Reshaping a minibinder for a Methanomicrobiales protein

The target is a nucleotidyltransferase domain-containing protein from Methanomicrobiales.

Target sequence: MKEPDSLKSISVLTPSVLQVIIRRIVAATNPDKIILFGSYATGKPDKDSDLDLLVIMHSSEPRHRRAPIINRALAGLLIPKDILVYTPEEIEEWKDVPLAFITQVMKTGVVVYDKKQKVSEPGPV

Starting minibinder: MSRIERAQAKIRSLKGRIDAIRNNGSGLSPEEKEKLLRPLERKLMKAQRQLDEAVMDARAAARAQ

Modelled complex:
Amino acid sequence: MKEPDSLKSISVLTPSVLQVIIRRIVAATNPDKIILFGSYATGKPDKDSDLDLLVIMHSSEPRHRRAPIINRALAGLLIPKDILVYTPEEIEEWKDVPLAFITQVMKTGVVVYDKKQKVSEPGPV
Amino acid sequence: MSRIERAQAKIRSLKGRIDAIRNNGSGLSPEEKEKLLRPLERKLMKAQRQLDEAVMDARAAARAQ
């Protein structure tokens, strides 16, 4: 199978495309975790669904300036995507604030990458 | 209107629309309701994120004083 180093013109999410996406994000940012949420995580995406990813990584940037390095790493991908980048400190600091969104993502999302854990082979990365 | 107030208003509006479809969608099959609900639930999720970010920014601004 050809290893895709390019996401150009890809408009359909497959398991192999998802693995390339994860690998690109990991190479660009060395995150602690990547969590898939939204309709792709519940297994019911449609043509209009965004690929929703939470990337947990250390960053000294303001929140709104963190995604561009990831968007550049995913250049050419035509799948609509929504990339959120939170720091581990933000995850811990804001758990107990009434921030229902991030709590829901942490409880119901699918961990697709965890730096500190080996996932089952050939499991998700 | 502030960012927090705008996000709260959007959340209230979306919740009302979702509730109306869930409770009063007579004549709609479960599949038809799901098709109407899915984009609204996605918008609600994004509005909830916008509220979180507005609160985070307001708290950061208060700490800088």

All structures and binding changes here are computational predictions, and none has been checked by measurement.

Problem: What does E53K, in the binder's second helix, do to the starting design?

Solution: The variant underperforms in silico. E53 rests against target R63, and with lysine there the complex cannot be modelled reliably. Putting a positive charge beside an arginine is the likely cause. The starting design remains the template, the best design so far and the basis for the next variant.

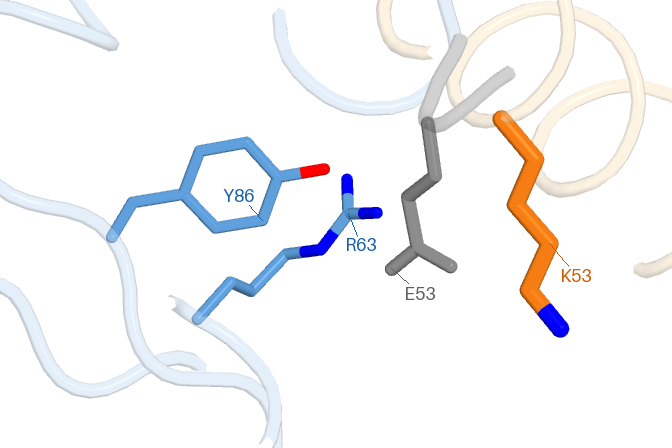
E53K beside target R63 and Y86, with the old side chain gray, the new one orange and target residues blue. Only one of the repeated predictions is pictured each time, with dashes for its possible hydrogen bonds; only those that persist from model to model count as bonds in the text.

Problem: How does I18M/R49Q, with a replacement in each helix, compare?

Solution: Predicted affinity increases. Position 18, in the first helix, makes no lasting target contact as either residue. Q49 keeps the arginine's packing against target L84 and F101 but gives up its salt bridge to D82. Binder K46 now pairs with that aspartate, and binder E53 gains contact with target Y86. A shorter, neutral side chain may let its neighbors settle better, although the replacements are not tested separately. Both enter the template.

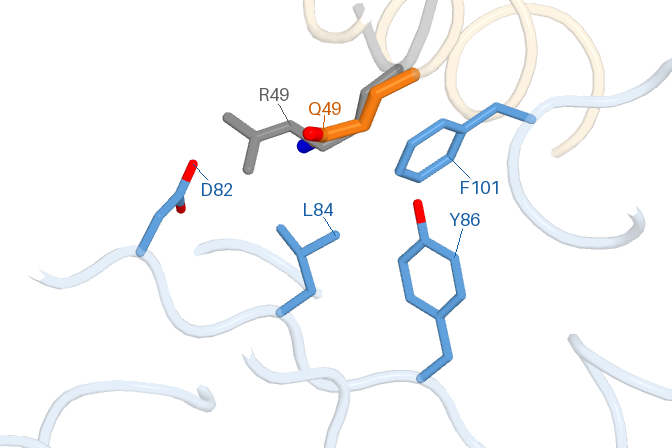
R49Q among target D82, L84, Y86 and F101.

Problem: What happens with Q49M/D52G, about a turn apart on the second helix?

Solution: The modelled interaction gets much weaker, and the binder has no dependable placement. In the template, Q49 lies against target L84 and F101, while binder D52 touches A100 and F101 and hydrogen bonds to the backbone of F101 and I102. Glycine removes that side chain and tends to destabilize helices, which could explain the loss, but the methionine may contribute too.

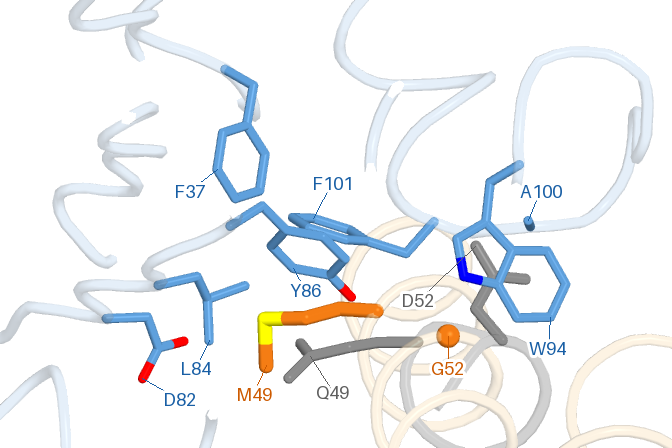
Q49M/D52G near target D82, L84, A100 and F101.

Problem: How does the binder respond to R42H/E53V?

Solution: The pair is predicted to be strongly deleterious, leaving the binding mode uncertain. Binder R42 forms salt bridges with target D50, D52 and D82. Binder E53 pairs with target R63 and hydrogen bonds to Y86. Histidine is shorter than arginine and mostly neutral, and valine is nonpolar, so charge pairing probably suffers at both sites.

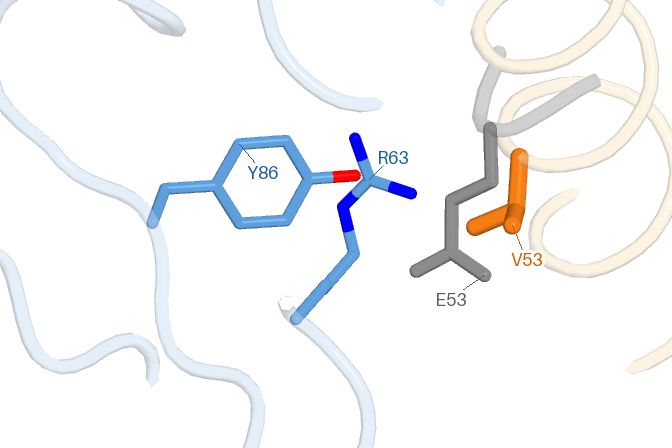
E53V next to target R63 and Y86.

Problem: What is the effect of M56V, toward the end of the second helix?

Solution: This variant is far inferior by the score and yields no trustworthy complex. M56 nestles against target E90 and W94. Methionine is long and flexible, so it can follow the surface of an aromatic ring. Valine, short and branched near the backbone, probably cannot fill the same space.

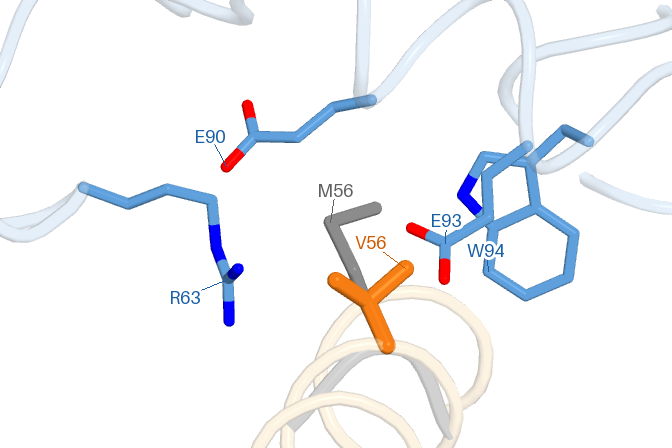
M56V overlaid on the earlier design's pose, with target R63, E90, E93 and W94.

Problem: What does an aromatic replacement, R59W, do further along that helix?

Solution: Predicted affinity decreases sharply, and the binder's position becomes unclear. R59 only grazes target E93 in this template, so lost contacts hardly explain the size of the drop. A bulky, rigid ring may be hard to accommodate here, and it removes a positive charge near the glutamate.

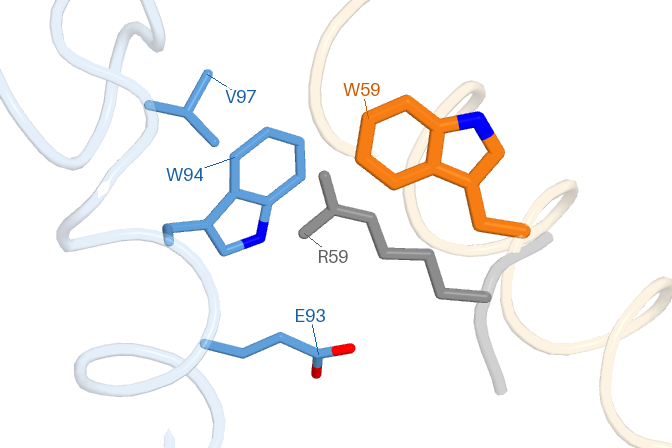
R59W near target E93, W94 and V97.

Problem: How does R38F/R63K, at widely separated points on the binder's second helix, fare?

Solution: It underperforms badly in silico, with no convincing bound arrangement. Binder R38 forms a salt bridge with target D46, and binder R63 forms one with target E93. Lysine retains the charge, whereas phenylalanine brings a hydrophobic ring to a polar loop. That makes R38F a plausible suspect, but the pair cannot settle the question.

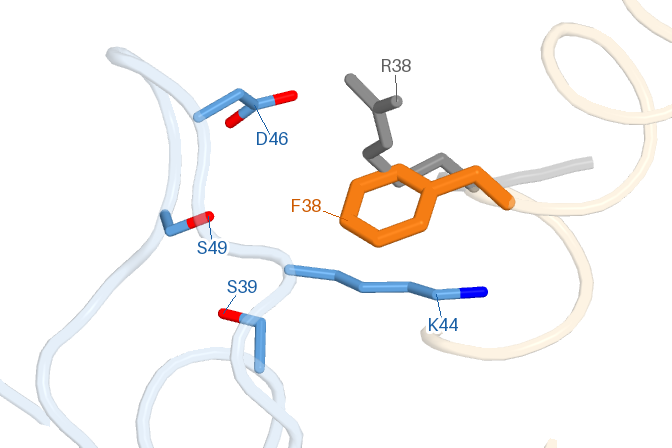
R38F beside target S39, K44, D46 and S49.

Problem: What follows from D57S, also in the second helix?

Solution: The modelled interaction becomes much weaker, and no reliable complex emerges. Binder D57 makes a salt bridge with target R63. Serine is polar but shorter and uncharged, so the result suggests that a negative charge here helps hold the helix in place.

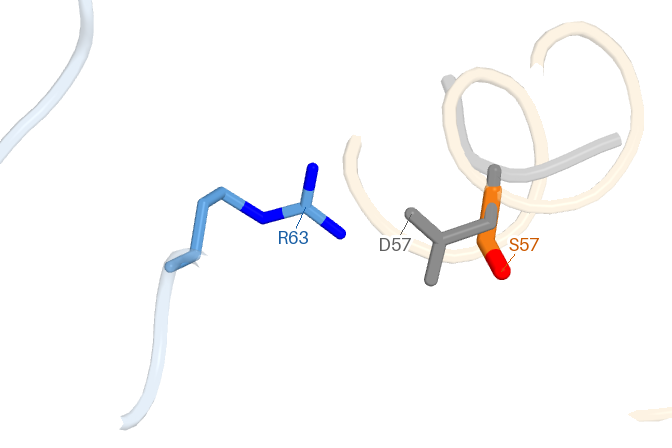
D57S overlaid on the earlier design's pose, beside target R63.

Problem: What does M1P/V55L, at the binder's N terminus and in its second helix, change?

Solution: The variant outperforms the template in silico. Position 1 has no stable target contact before or after. V55 sits against target W94, whereas L55 brushes both W94 and L99. Nearby, binder Q48 gains contact with target A100, and binder D52 shifts from A100 toward L99. An unfavorable approach between binder R3 and target R63 disappears, as does a backbone hydrogen bond between binder E53 and that arginine. The benefit may come from this general resettling, since the leucine's own contacts are light. Both replacements are carried forward.

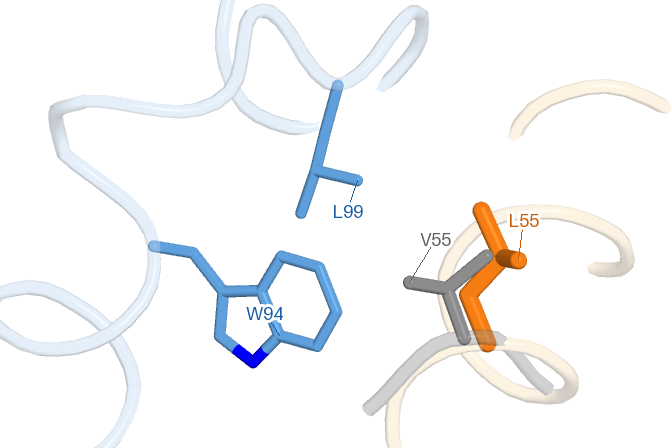
V55L with target W94 and L99.

Problem: What happens when two binder arginines are exchanged in R42K/R59Q?

Solution: Predicted affinity decreases. K42 preserves the salt bridge to target D50 but loses the one to target D52. Q59 stays against target W94, as the arginine does, and adds a hydrogen bond to E93. Arginine's broad charged tip may span neighboring aspartates better than lysine's single amine, though the lost charge at position 59 could also matter.

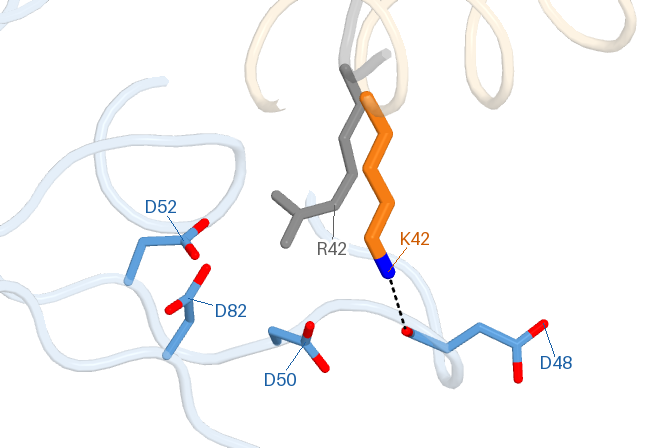
R42K facing target D48, D50, D52 and D82.

Problem: How do the rings introduced by Q48H/L55F affect the design?

Solution: The result is far inferior by the score. Binder Q48 lies against target A100 and F101, while H48 only skims F101. F55 loses the leucine's light contacts with target W94 and L99 and finds no steady partner. Both sites end up less engaged, which suggests that these rigid rings fit less well than the flexible side chains they replace.

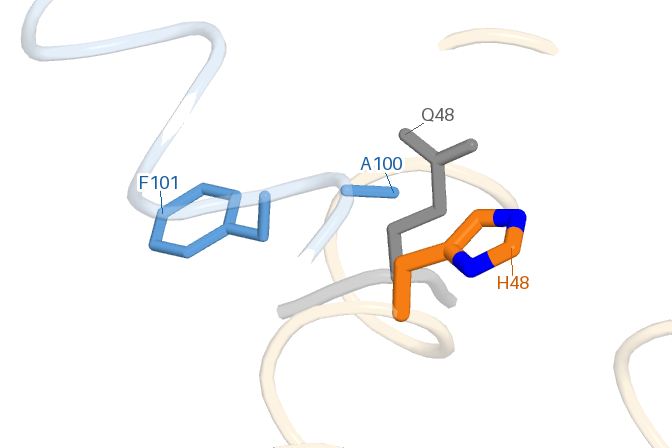
Q48H near target A100 and F101.

Problem: What is the outcome of R38Q/M56W, both in the second helix?

Solution: This combination is predicted to be highly deleterious, and the complex is left unresolved. Binder R38 has no persistent target contact in the current template, but M56 fits among target R63, Y86 and W94. Tryptophan may crowd that space. Together with M56V, this hints at a preference for methionine's size and flexibility, although R38Q cannot be ruled out.

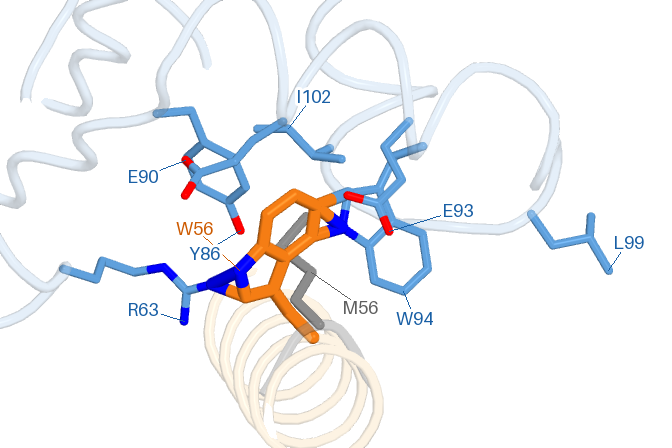
M56W among target R63, Y86, E90 and W94.

Problem: How does the binder take the charge-preserving pair E34D/R63K?

Solution: The modelled interaction gets weaker. Position 34 makes no steady target contact as either acid, and K63 keeps the salt bridge to target E93. Binder R38 even gains a hydrogen bond to the backbone of target K44, and L55 settles against target W94. The contacts do not explain this loss.

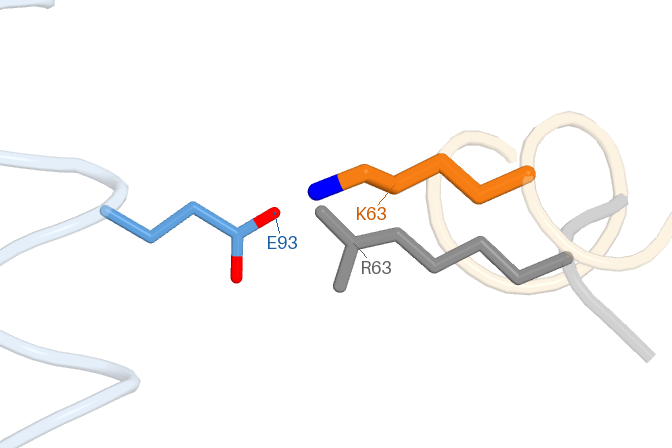
R63K on the binder, opposite target E93.

Problem: What does K46N/D52E do in the middle of the binder's second helix?

Solution: Predicted affinity falls steeply, with no credible placement for the binder. Asparagine cannot reproduce the salt bridge from K46 to target D82. Binder D52 touches target L99 and F101 and hydrogen bonds to the backbone of A100, F101 and I102, an arrangement that a longer acid might disturb. Either replacement could be responsible.

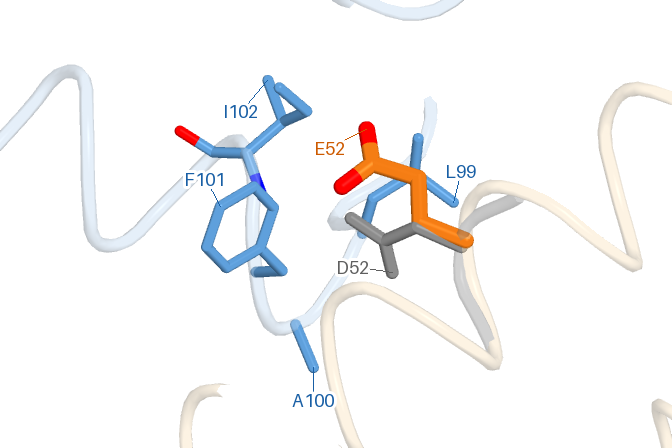
D52E overlaid on the earlier design's pose, with target L99, A100, F101 and I102.

Problem: How does E34Q/R59K compare with the template?

Solution: It underperforms in silico. Position 34 again has no regular partner on the target. K59 makes a salt bridge with target E93 but loses the arginine's contact with W94. Binder Q48 also leaves target A100, and binder D52 moves from L99 to A100. Arginine's flat tip may suit the tryptophan better, though the comparison includes E34Q.

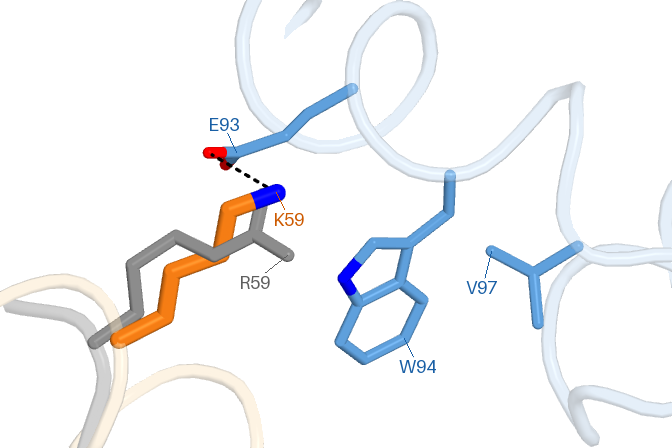
R59K beside target E93, W94 and V97.

Problem: What does R42H do on its own?

Solution: The variant is inferior by the score. The arginine's salt bridges to target D50 and D52 give way to a glancing contact with the latter. Binder K46 picks up target D52 and binder E53 pairs with target R63, but M56 loses contact with that arginine and binder R3 approaches it again. This acidic patch appears to favor a long, positively charged side chain.

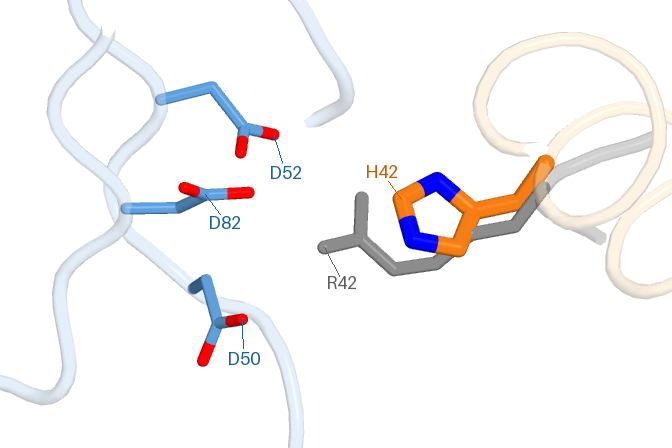
R42H near target D50, D52 and D82.

Problem: What comes of E53P/D57S, a turn apart in the second helix?

Solution: The modelled interaction gets far weaker, and the bound geometry is uncertain. Binder E53 contacts target R63 and hydrogen bonds to Y86, while D57 pairs with the same arginine. The variant removes both acids and puts a proline inside a helix. D57S is already costly alone in an earlier template, so the proline's share is unknown.

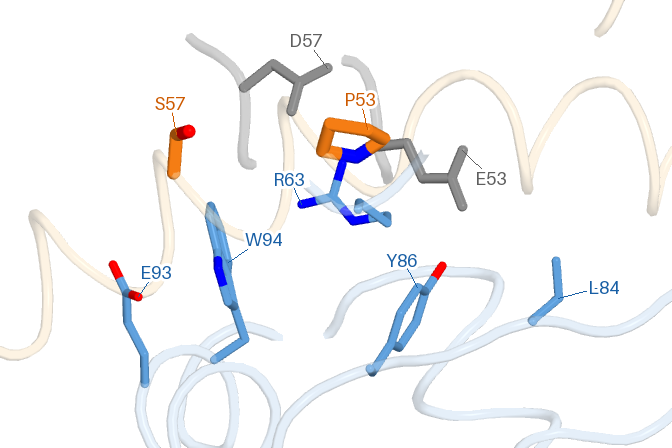
E53P/D57S overlaid on the earlier design's pose, near target R63, Y86 and W94.

Problem: What is the effect of D52H in the binder's second helix?

Solution: Predicted affinity increases greatly. The aspartate's hydrogen bonds to the backbone of target A100, F101 and I102 disappear, and the histidine instead lies against Y86, W94, F101 and I102. A mostly neutral ring probably suits this aromatic, hydrophobic pocket better than a charged carboxylate. Further along the helix, binder R42 trades target D50 and D52 for D46, binder R38 touches target D46, and binder E41 pairs with target K44. The replacement is kept.

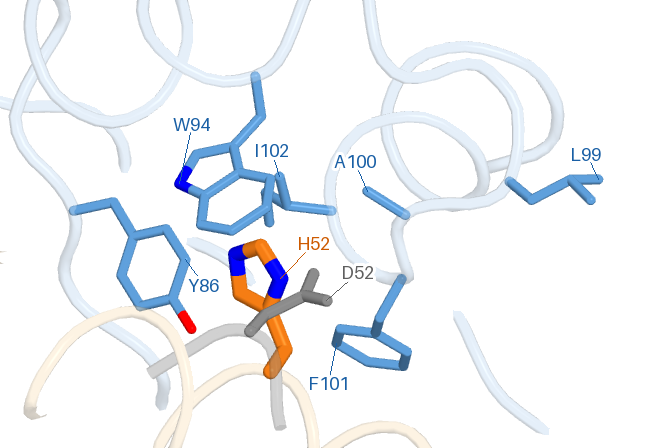
D52H among target Y86, W94, F101 and I102.

The best design overall combines M1P, I18M, R49Q, D52H and V55L. It is far superior to the start by the score, and its interface is modelled with confidence.

Final sequence: PSRIERAQAKIRSLKGRMDAIRNNGSGLSPEEKEKLLRPLERKLMKAQQQLHEALMDARAAARAQ

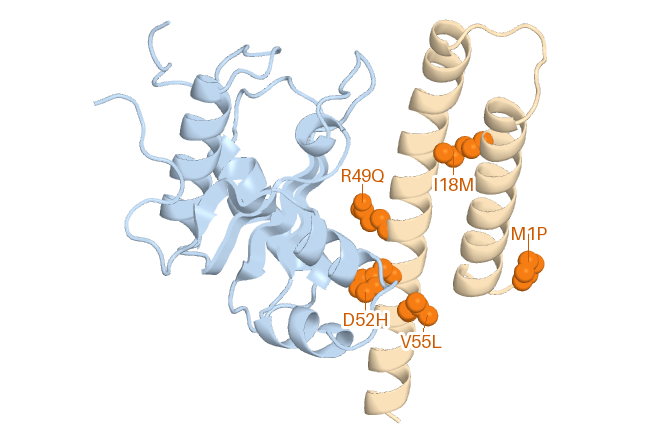
The whole final complex, with the target pale blue, the binder pale orange and side chains that differ from the start as orange spheres.

The predictions favor a binder helix with a largely uncharged center and complementary charges on either side. At the center, histidine at binder position 52 fills the pocket formed by target Y86, W94, F101 and I102, and it is the only replacement shown to help on its own. Around it, binder Q49 covers target L84 and F101 and hydrogen bonds to D82, M45 meets target F37 and G38, and the flexible, hydrophobic L55 and M56 lie against target W94.

On one side, the target's acidic patch of D46, D48, D50, D52 and D82 favors long positive side chains, supplied by binder R42 and K46. On the other, target R63 favors acids at binder positions 53 and 57, while binder R59 and R63 pair with target E93.

The modelled results argue against removing or reversing these charges, shortening position 56 to valine, and putting tryptophan at 59. With less certainty, because the replacements come in pairs, they also disfavor lysine in place of the interface arginines, rings at 38, 48, 55 or 56, and glycine or proline within the binding helix.